The starting design was an 85-residue minibinder with three helices, set against a ricin B lectin domain-containing protein from Pseudomonas. Every structure described here, and every gain, loss or tie in binding, was estimated by computation rather than measured.

Target sequence: MRAMLSHSYDRSFIACIKCITPGFEGYLDCAKLVTRNGSPVRVADDWLILSSFESEQPHMFWFRCLFDASIGRPYYDIQSWSRRTGRDFQSKNRHLDINGNGYAGLYPQAPGKEQLWKFMTVQEDGSWASMTSIVEAGQQVEGRIRTRSNLELQAAGRDTVGDRWFAYACTGGGVALDLCLEVLHIGEELMDDH

Starting binder sequence: MSEALKKLYEKIKSKILDQYNQGTKNAKAIGDPDFDPEEAFELLMERFYSHFEEEYKKLGYSSKEEFDKLYEKLRNDILKEIEAQ

A model of the two together, with the target as the first chain:
Amino acid sequence: MRAMLSHSYDRSFIACIKCITPGFEGYLDCAKLVTRNGSPVRVADDWLILSSFESEQPHMFWFRCLFDASIGRPYYDIQSWSRRTGRDFQSKNRHLDINGNGYAGLYPQAPGKEQLWKFMTVQEDGSWASMTSIVEAGQQVEGRIRTRSNLELQAAGRDTVGDRWFAYACTGGGVALDLCLEVLHIGEELMDDH
Amino acid sequence: MSEALKKLYEKIKSKILDQYNQGTKNAKAIGDPDFDPEEAFELLMERFYSHFEEEYKKLGYSSKEEFDKLYEKLRNDILKEIEAQ
């Protein structure tokens, strides 16, 4: 068991998660959008949304890698990165997980191995496989996010708030999300400091 | 078994089956050469153990031994439904 999954700093990274699905362009965010005086306002929250709201800096996620050397496959404990986005955001790193209804959110408890995620990329032959390459800061990598049990991150329930929209991230019944990871840093580990 | 516990049991069973079937469908639709349906099932059972136990305790039950028996029954019930597919 000890050799099954091990932490890999070289394969860990911090990224913004952009959606490039046509008609659903935006960023994944730990927030909700509300109306104040007829205008959309972003408020930090534990729900994961896909949002068209334009922020100066999109929310950053830490992909903490737990690597299975026996099959050469990285898995990720995806967390909100502890550095703030926005002036009144007081988040701590929280872990991406799905609730009993299939909606994605951020939770204070670290997940077990069963709650880990993988990033799927398209190979040269058009098939999908787990990303095995080591990314670099500044790189963009296109793909999809799935659980280890192959539930896929999707977006459901698009709502409008003023001239903006958002959808809730989910693992079933939604629109598939073609994502682009905008890699900012390699090897950062923040939740072990808390 | 109380009516509340029976409702919780059926709710958890339905969610596990739905997620198992969705994951299997996703693997078949676009491929994942390392996908293992037995591993996927065990991961889902591990995922829902703590969730079900938490709800079990909220209903006023406290015996870990009785919960583990109930969870093993749930595992077997789900496996029977998977094999019947």

The binder met the target with its first two helices and the loop between them. On helix 1, K15 touched target G100 and N101, Q19 and Q22 rested against target L151, and N26 hydrogen-bonded to the backbone of target N150. In the loop, I30 lay against target W128 and R146, while D32 paired with target R73 and K118, and D34 with R73 alone. On helix 2, A40 and L44 covered target S149, L43 lay against target E114 and R148, and E39 and R47 formed salt bridges with target R148 and D97, respectively.

Each trial made replacements in the best binder so far, called the template.

Trial 1 made A27→E + I30→F + H51→Y. A27, on helix 1, had only grazed target R146 and N150, I30 had leaned on target W128 and R146, and H51, on helix 2, had no lasting contact. Think of this set as a predicted upgrade to binding. F30 stayed against W128 and hydrogen-bonded to R146 through its backbone, Y51 reached target G100, and E27 just brushed N150. Elsewhere, the backbone of binder G23 gained a hydrogen bond to N150, and binder D32 met target M120. The broader contact may have helped, though this trial could not divide the credit. All three replacements entered the template.

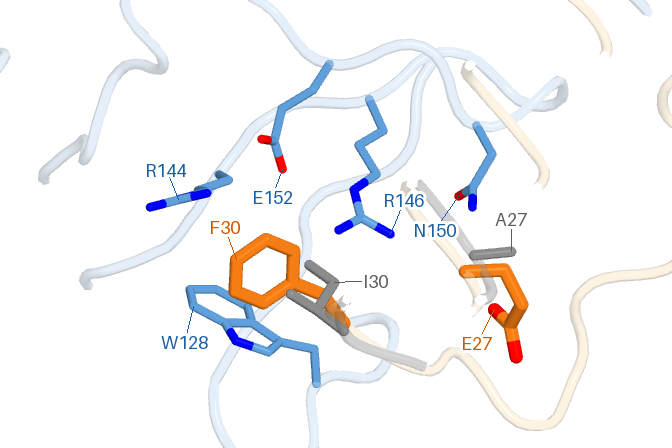
I30→F and A27→E near target W128, R144, R146, N150 and E152, with old side chains in gray, new ones in orange and target residues in blue. In every panel, a dashed line is a polar contact in that particular model; the text follows the consensus of the predictions, so the two can differ.

Trial 2 made A40→L on helix 2, where the alanine had sat against target S149. Relative to the template, predicted binding deteriorated sharply. No reliable bound arrangement emerged, so there were no new contacts to read. A methyl group lets a helix approach its partner closely, and leucine probably needed more room than this spot offered. A40 stayed.

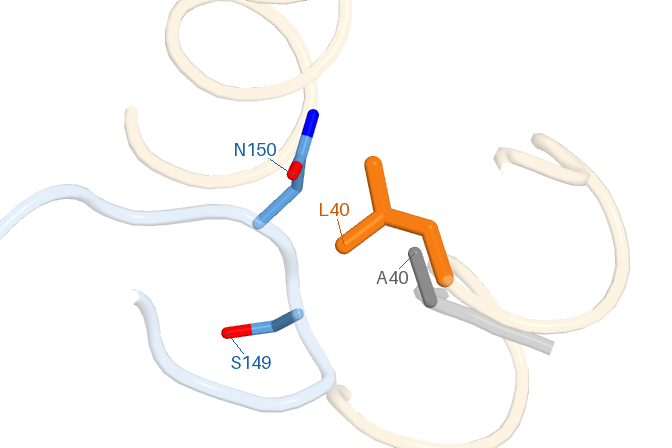
A40→L beside target S149 and N150.

Trial 3 examined E39→A, at a helix 2 glutamate that had formed a salt bridge with target R148. Modelled binding was diminished by it. A39 made no stable contact, and the binder's loop also lost the links from F30 to target R146 and from D32 to target R73. The charge pair may therefore have helped to seat the neighboring loop as well as its own helix. E39 was kept.

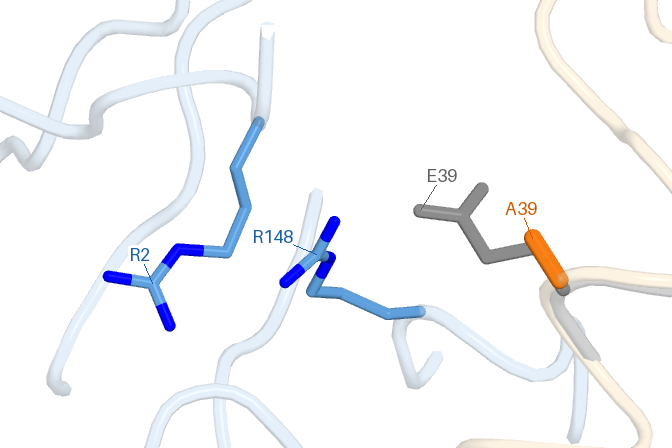
E39→A with target R2 and R148.

Trial 4 made Y51→R, where the tyrosine had rested on target G100. Think of this replacement as an upgrade to computed binding. R51 lay against target N99 and hydrogen-bonded to the backbones of target I98 and N99. Arginine is long and carries several hydrogen-bond donors, which likely suited the backbone carbonyls of this strand. R51 was carried forward.

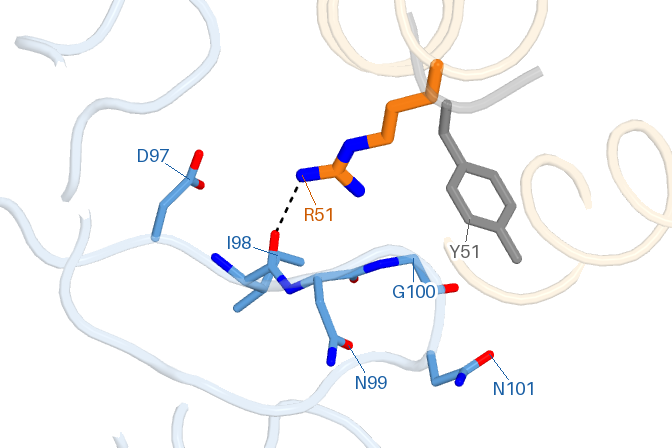
Y51→R alongside target D97, I98, N99, G100 and N101.

Trial 5 made A29→K, at a helix 1 position with no consistent target contact. Compared with the template, binding was predicted to deteriorate. The lysine found no partner either, so the contacts did not explain the loss. The template kept A29.

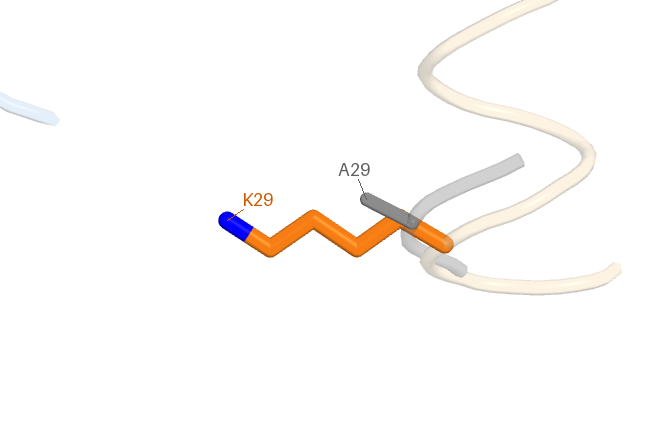
A29→K, with no target residue close enough to be drawn.

Trial 6 examined A40→L in the template that now carried R51, with the alanine still against target S149. Expected binding was greatly diminished. Again the binder could not be placed with confidence, which suggested that the change farther along helix 2 had made no extra room here. The leucine was discarded.

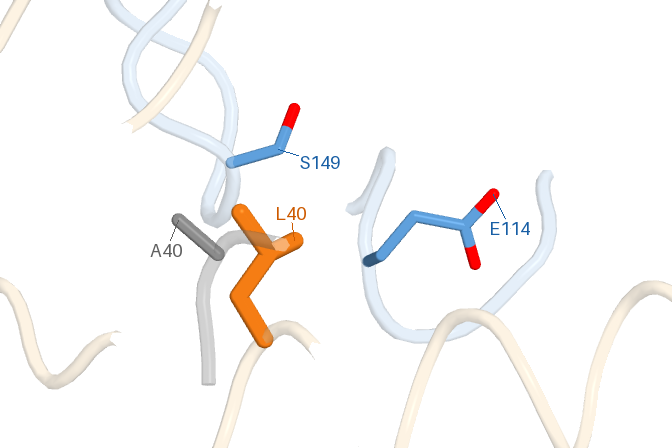
A40→L with target E114 and S149.

Trial 7 made L44→H, one helical turn beyond A40, where the leucine had also touched target S149. Think of it as roughly neutral for predicted binding. H44 kept that contact and added target L151. Binder L43 reached target K113, but binder R47 lost its hydrogen bond to the backbone of target I98. The ring apparently covered this surface about as well as leucine had, and the gains and loss may have cancelled. L44 remained.

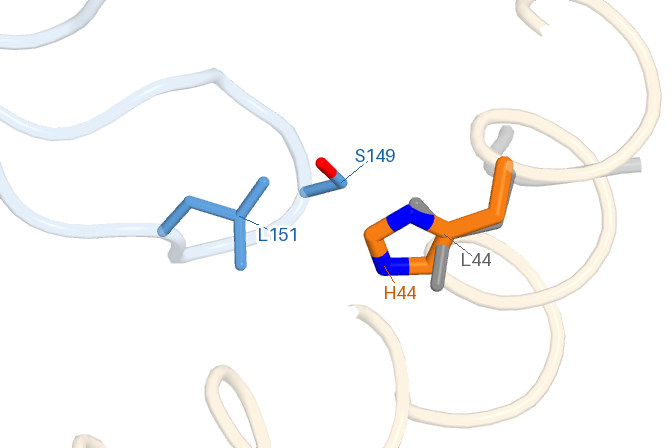
L44→H next to target S149 and L151.

Trial 8 made Q19→I + N26→S + L43→V. Q19 had touched target L151, N26 had bonded to the backbone of target N150, and L43 had lain across target E114, R148 and S149. Against the template, computed binding fell steeply, and no trustworthy complex was obtained. Serine and valine may have been too short to keep the old contacts, and the beta-branched isoleucine and valine generally suit helices less well than the residues they replaced. No single replacement could be blamed, and none was kept.

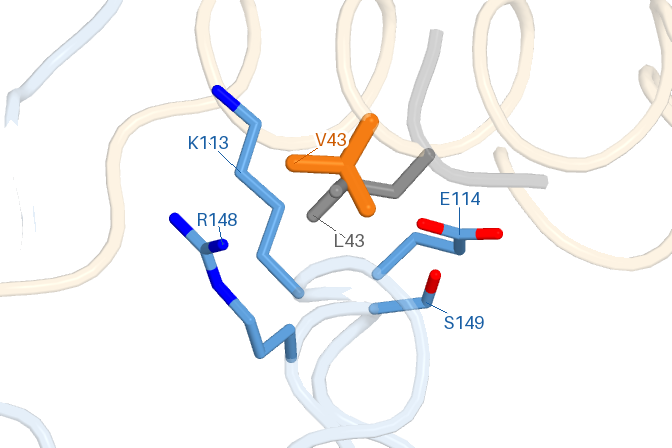
L43→V among target K113, E114, R148 and S149.

Trial 9 examined F30→E in the loop. In this template, the ring had lain against target W128 and R144, with its backbone bonded to target R146. Predicted binding was diminished by the change. E30 still touched W128 and formed salt bridges with both arginines, but it also came near the negative charge of target E152. That repulsion, along with the cost of stripping water from a carboxylate, probably outweighed the new charge pairs. F30 stayed.

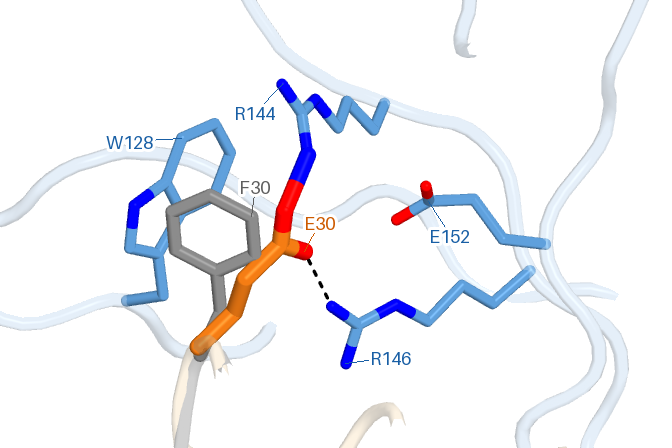
F30→E with target W128, R144, R146 and E152.

Trial 10 made G23→N on helix 1, where the glycine backbone had hydrogen-bonded to target N150. Think of this as a large downgrade to modelled binding. The variant had no dependable bound position. Glycine's lack of a side chain likely allowed the target loop to come right up to the helix, an approach that asparagine would have obstructed. G23 was retained.

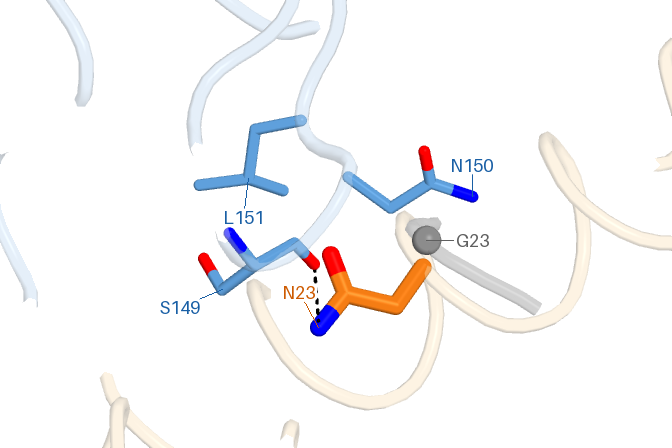
G23→N near target S149, N150 and L151.

Trial 11 made F30→L, at the ring that had contacted target W128 and R144 while its backbone bonded to target R146. Relative to the template, predicted binding improved. L30 preserved all these interactions, so the contacts alone did not account for the gain. Perhaps the smaller, more flexible hydrophobic side chain fitted better against the tryptophan and the arginine's carbon chain. L30 joined the template.

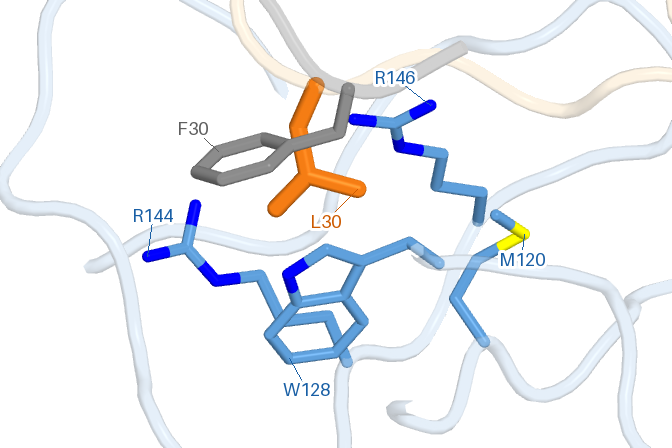
F30→L with target M120, W128, R144 and R146.

Trial 12 examined A40→L with L30 now in place and the alanine resting, as before, on target S149. Computed binding was severely diminished, and once more no convincing complex formed. The same result in three templates strengthened the inference that this position had little room to spare. A40 was kept.

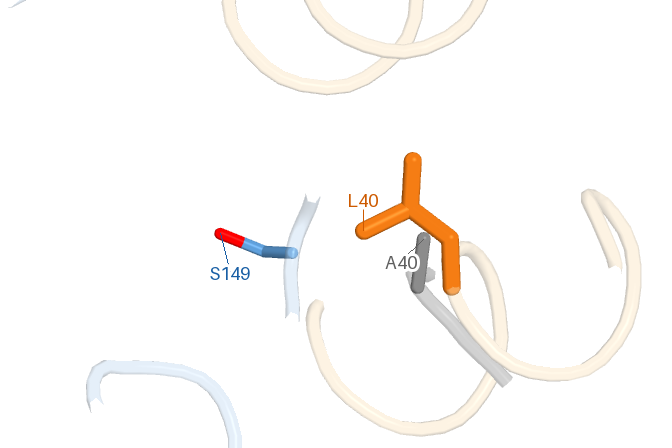
A40→L beside target S149.

Trial 13 made E27→A + L30→G + L74→V. E27 had only skimmed target R146 and N150, L30 had touched target W128 and R144 and bonded to R146, and L74, on helix 3, had no regular target contact. Think of the combination as a major predicted downgrade. G30 traded the leucine's interactions for a backbone-to-backbone hydrogen bond with W128, A27 brushed N150, and V74 found no partner. Binder K15, N26 and P33 lost their links to target G100, R146 and A129, respectively, although binder L43 gained target K113 and binder R47 gained target E114. Lost hydrophobic contact and a looser loop were plausible causes, but the replacements could not be judged separately here. The template was unchanged.

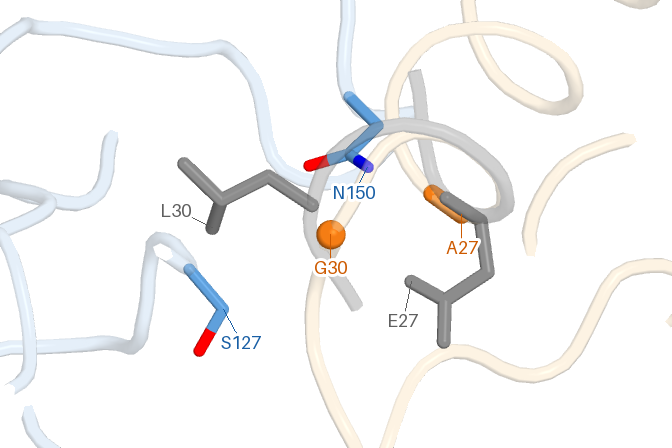
L30→G and E27→A with target S127 and N150, the old binder laid onto the new pose.

Trial 14 made K15→E + L43→M + R47→F. K15 had touched target G100, and L43 target E114, R148 and S149. R47 had paired with target D97, bonded to the backbone of target I98 and leaned on target Q115. Compared with the template, expected binding deteriorated greatly, leaving no reliable arrangement to inspect. Phenylalanine could supply neither of arginine's polar interactions, which may have mattered, but the charge reversal and the methionine could also have contributed. All three were dropped.

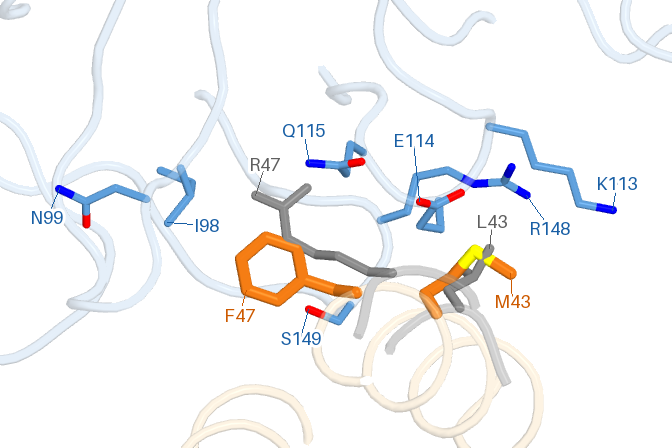
L43→M and R47→F with target I98, N99, K113, E114, Q115, R148 and S149.

Trial 15 examined E27→A alone, at the glutamate that had made only glancing contact with target R146 and N150. Modelled binding was strongly diminished. A27 still grazed N150, and binder R47 gained target E114. In the binder's loop, however, L30 lost its backbone bond to target R146, P33 its contact with target A129, and D34 its salt bridge with target R73. The glutamate may have helped position that loop through longer-range attraction to the target's arginines. Since this replacement alone caused a large predicted loss, the result of trial 13 could not be pinned on the glycine. E27 stayed.

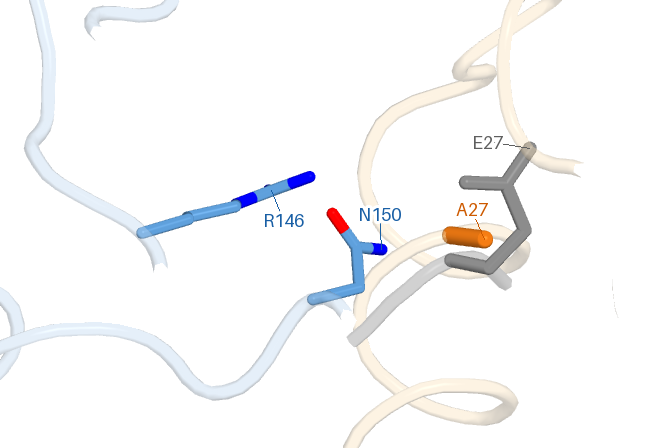
E27→A near target R146 and N150.

Trial 16 made N26→W + G31→I + R51→Q. N26 had hydrogen-bonded to target R146 and N150, loop residue G31 had lightly touched target M120 and W128, and R51 had bonded to the backbone of target I98. Think of this set as about neutral for computed binding. W26 kept the bond to the N150 backbone and spread over target R146, N150 and E152. The backbone of I31 bonded to N150, while Q51 merely brushed target G100. Binder A29, F35 and L43 gained contacts with target W128, S149 and K113, respectively, but L30 lost target R144 and L43 lost S149. Gains around the loop may have offset the loss of the arginine's hydrogen bond. The template stood.

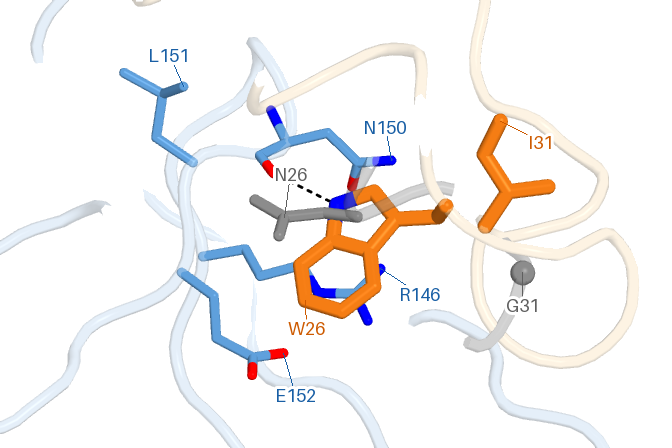
N26→W and G31→I with target R146, N150, L151 and E152.

Trial 17 made Q19→V on helix 1, where the glutamine had lain against target L151. Relative to the template, predicted binding deteriorated sharply. V19 still touched L151, yet binder K15 lost target G100, binder L43 lost target S149, and binder R51 lost its bond to target I98. Losses on both helices suggested that the short, branched valine had altered how the whole binder sat. Q19 was retained.

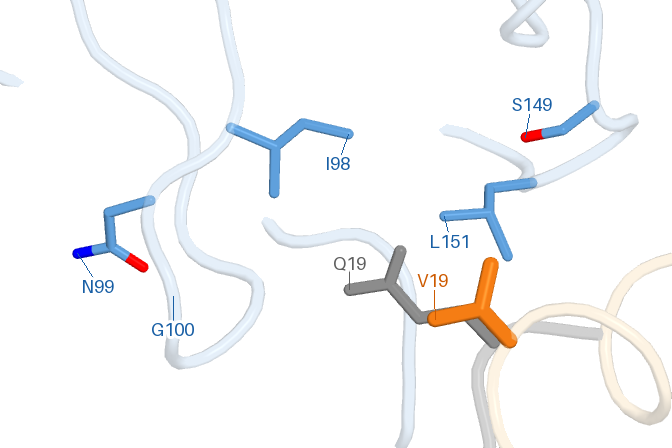
Q19→V with target I98, N99, G100, S149 and L151.

The best design overall was the template established in trial 11. It carried A27→E + I30→L + H51→R and was predicted to bind far better than the starting design, with a confidently modelled interface.

Final binder sequence: MSEALKKLYEKIKSKILDQYNQGTKNEKALGDPDFDPEEAFELLMERFYSRFEEEYKKLGYSSKEEFDKLYEKLRNDILKEIEAQ

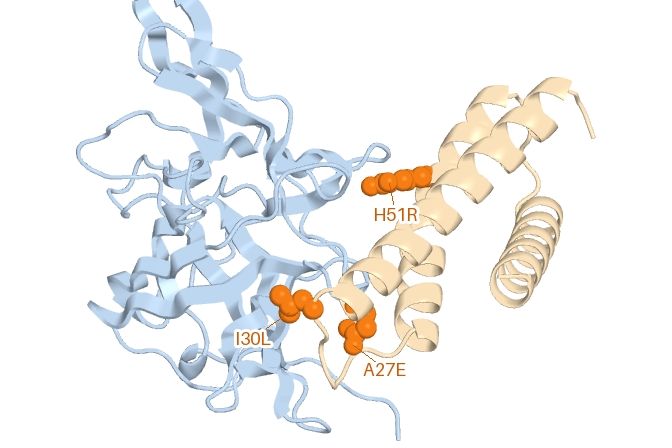
The whole final complex, with the target in pale blue, the binder in pale orange and the side chains that differ from the start as orange spheres.

Taken together, the predictions favored a close fit around the target loop from R148 to L151. That meant very small residues at binder positions 23 and 40, where asparagine and leucine, respectively, were costly, and glutamine rather than valine at position 19. Position 44 accepted either leucine or histidine. Against target W128 and R144, the predictions favored a hydrophobic residue at binder position 30, with leucine ahead of phenylalanine and phenylalanine ahead of glutamate, despite the latter's salt bridges.

Around that center, they favored glutamate at binder position 39 to pair with target R148, glutamate at 27 near target R146, and arginine at 51 to reach the backbone of target I98. Binder K15, L43 and R47 also carried contacts, including the salt bridge from R47 to target D97, but were changed only in groups, so their individual needs remained uncertain. The changes to avoid, by these predictions, were added bulk where the helices approached the target most closely, removal of either favored glutamate, a negative charge at position 30 and lysine at position 29.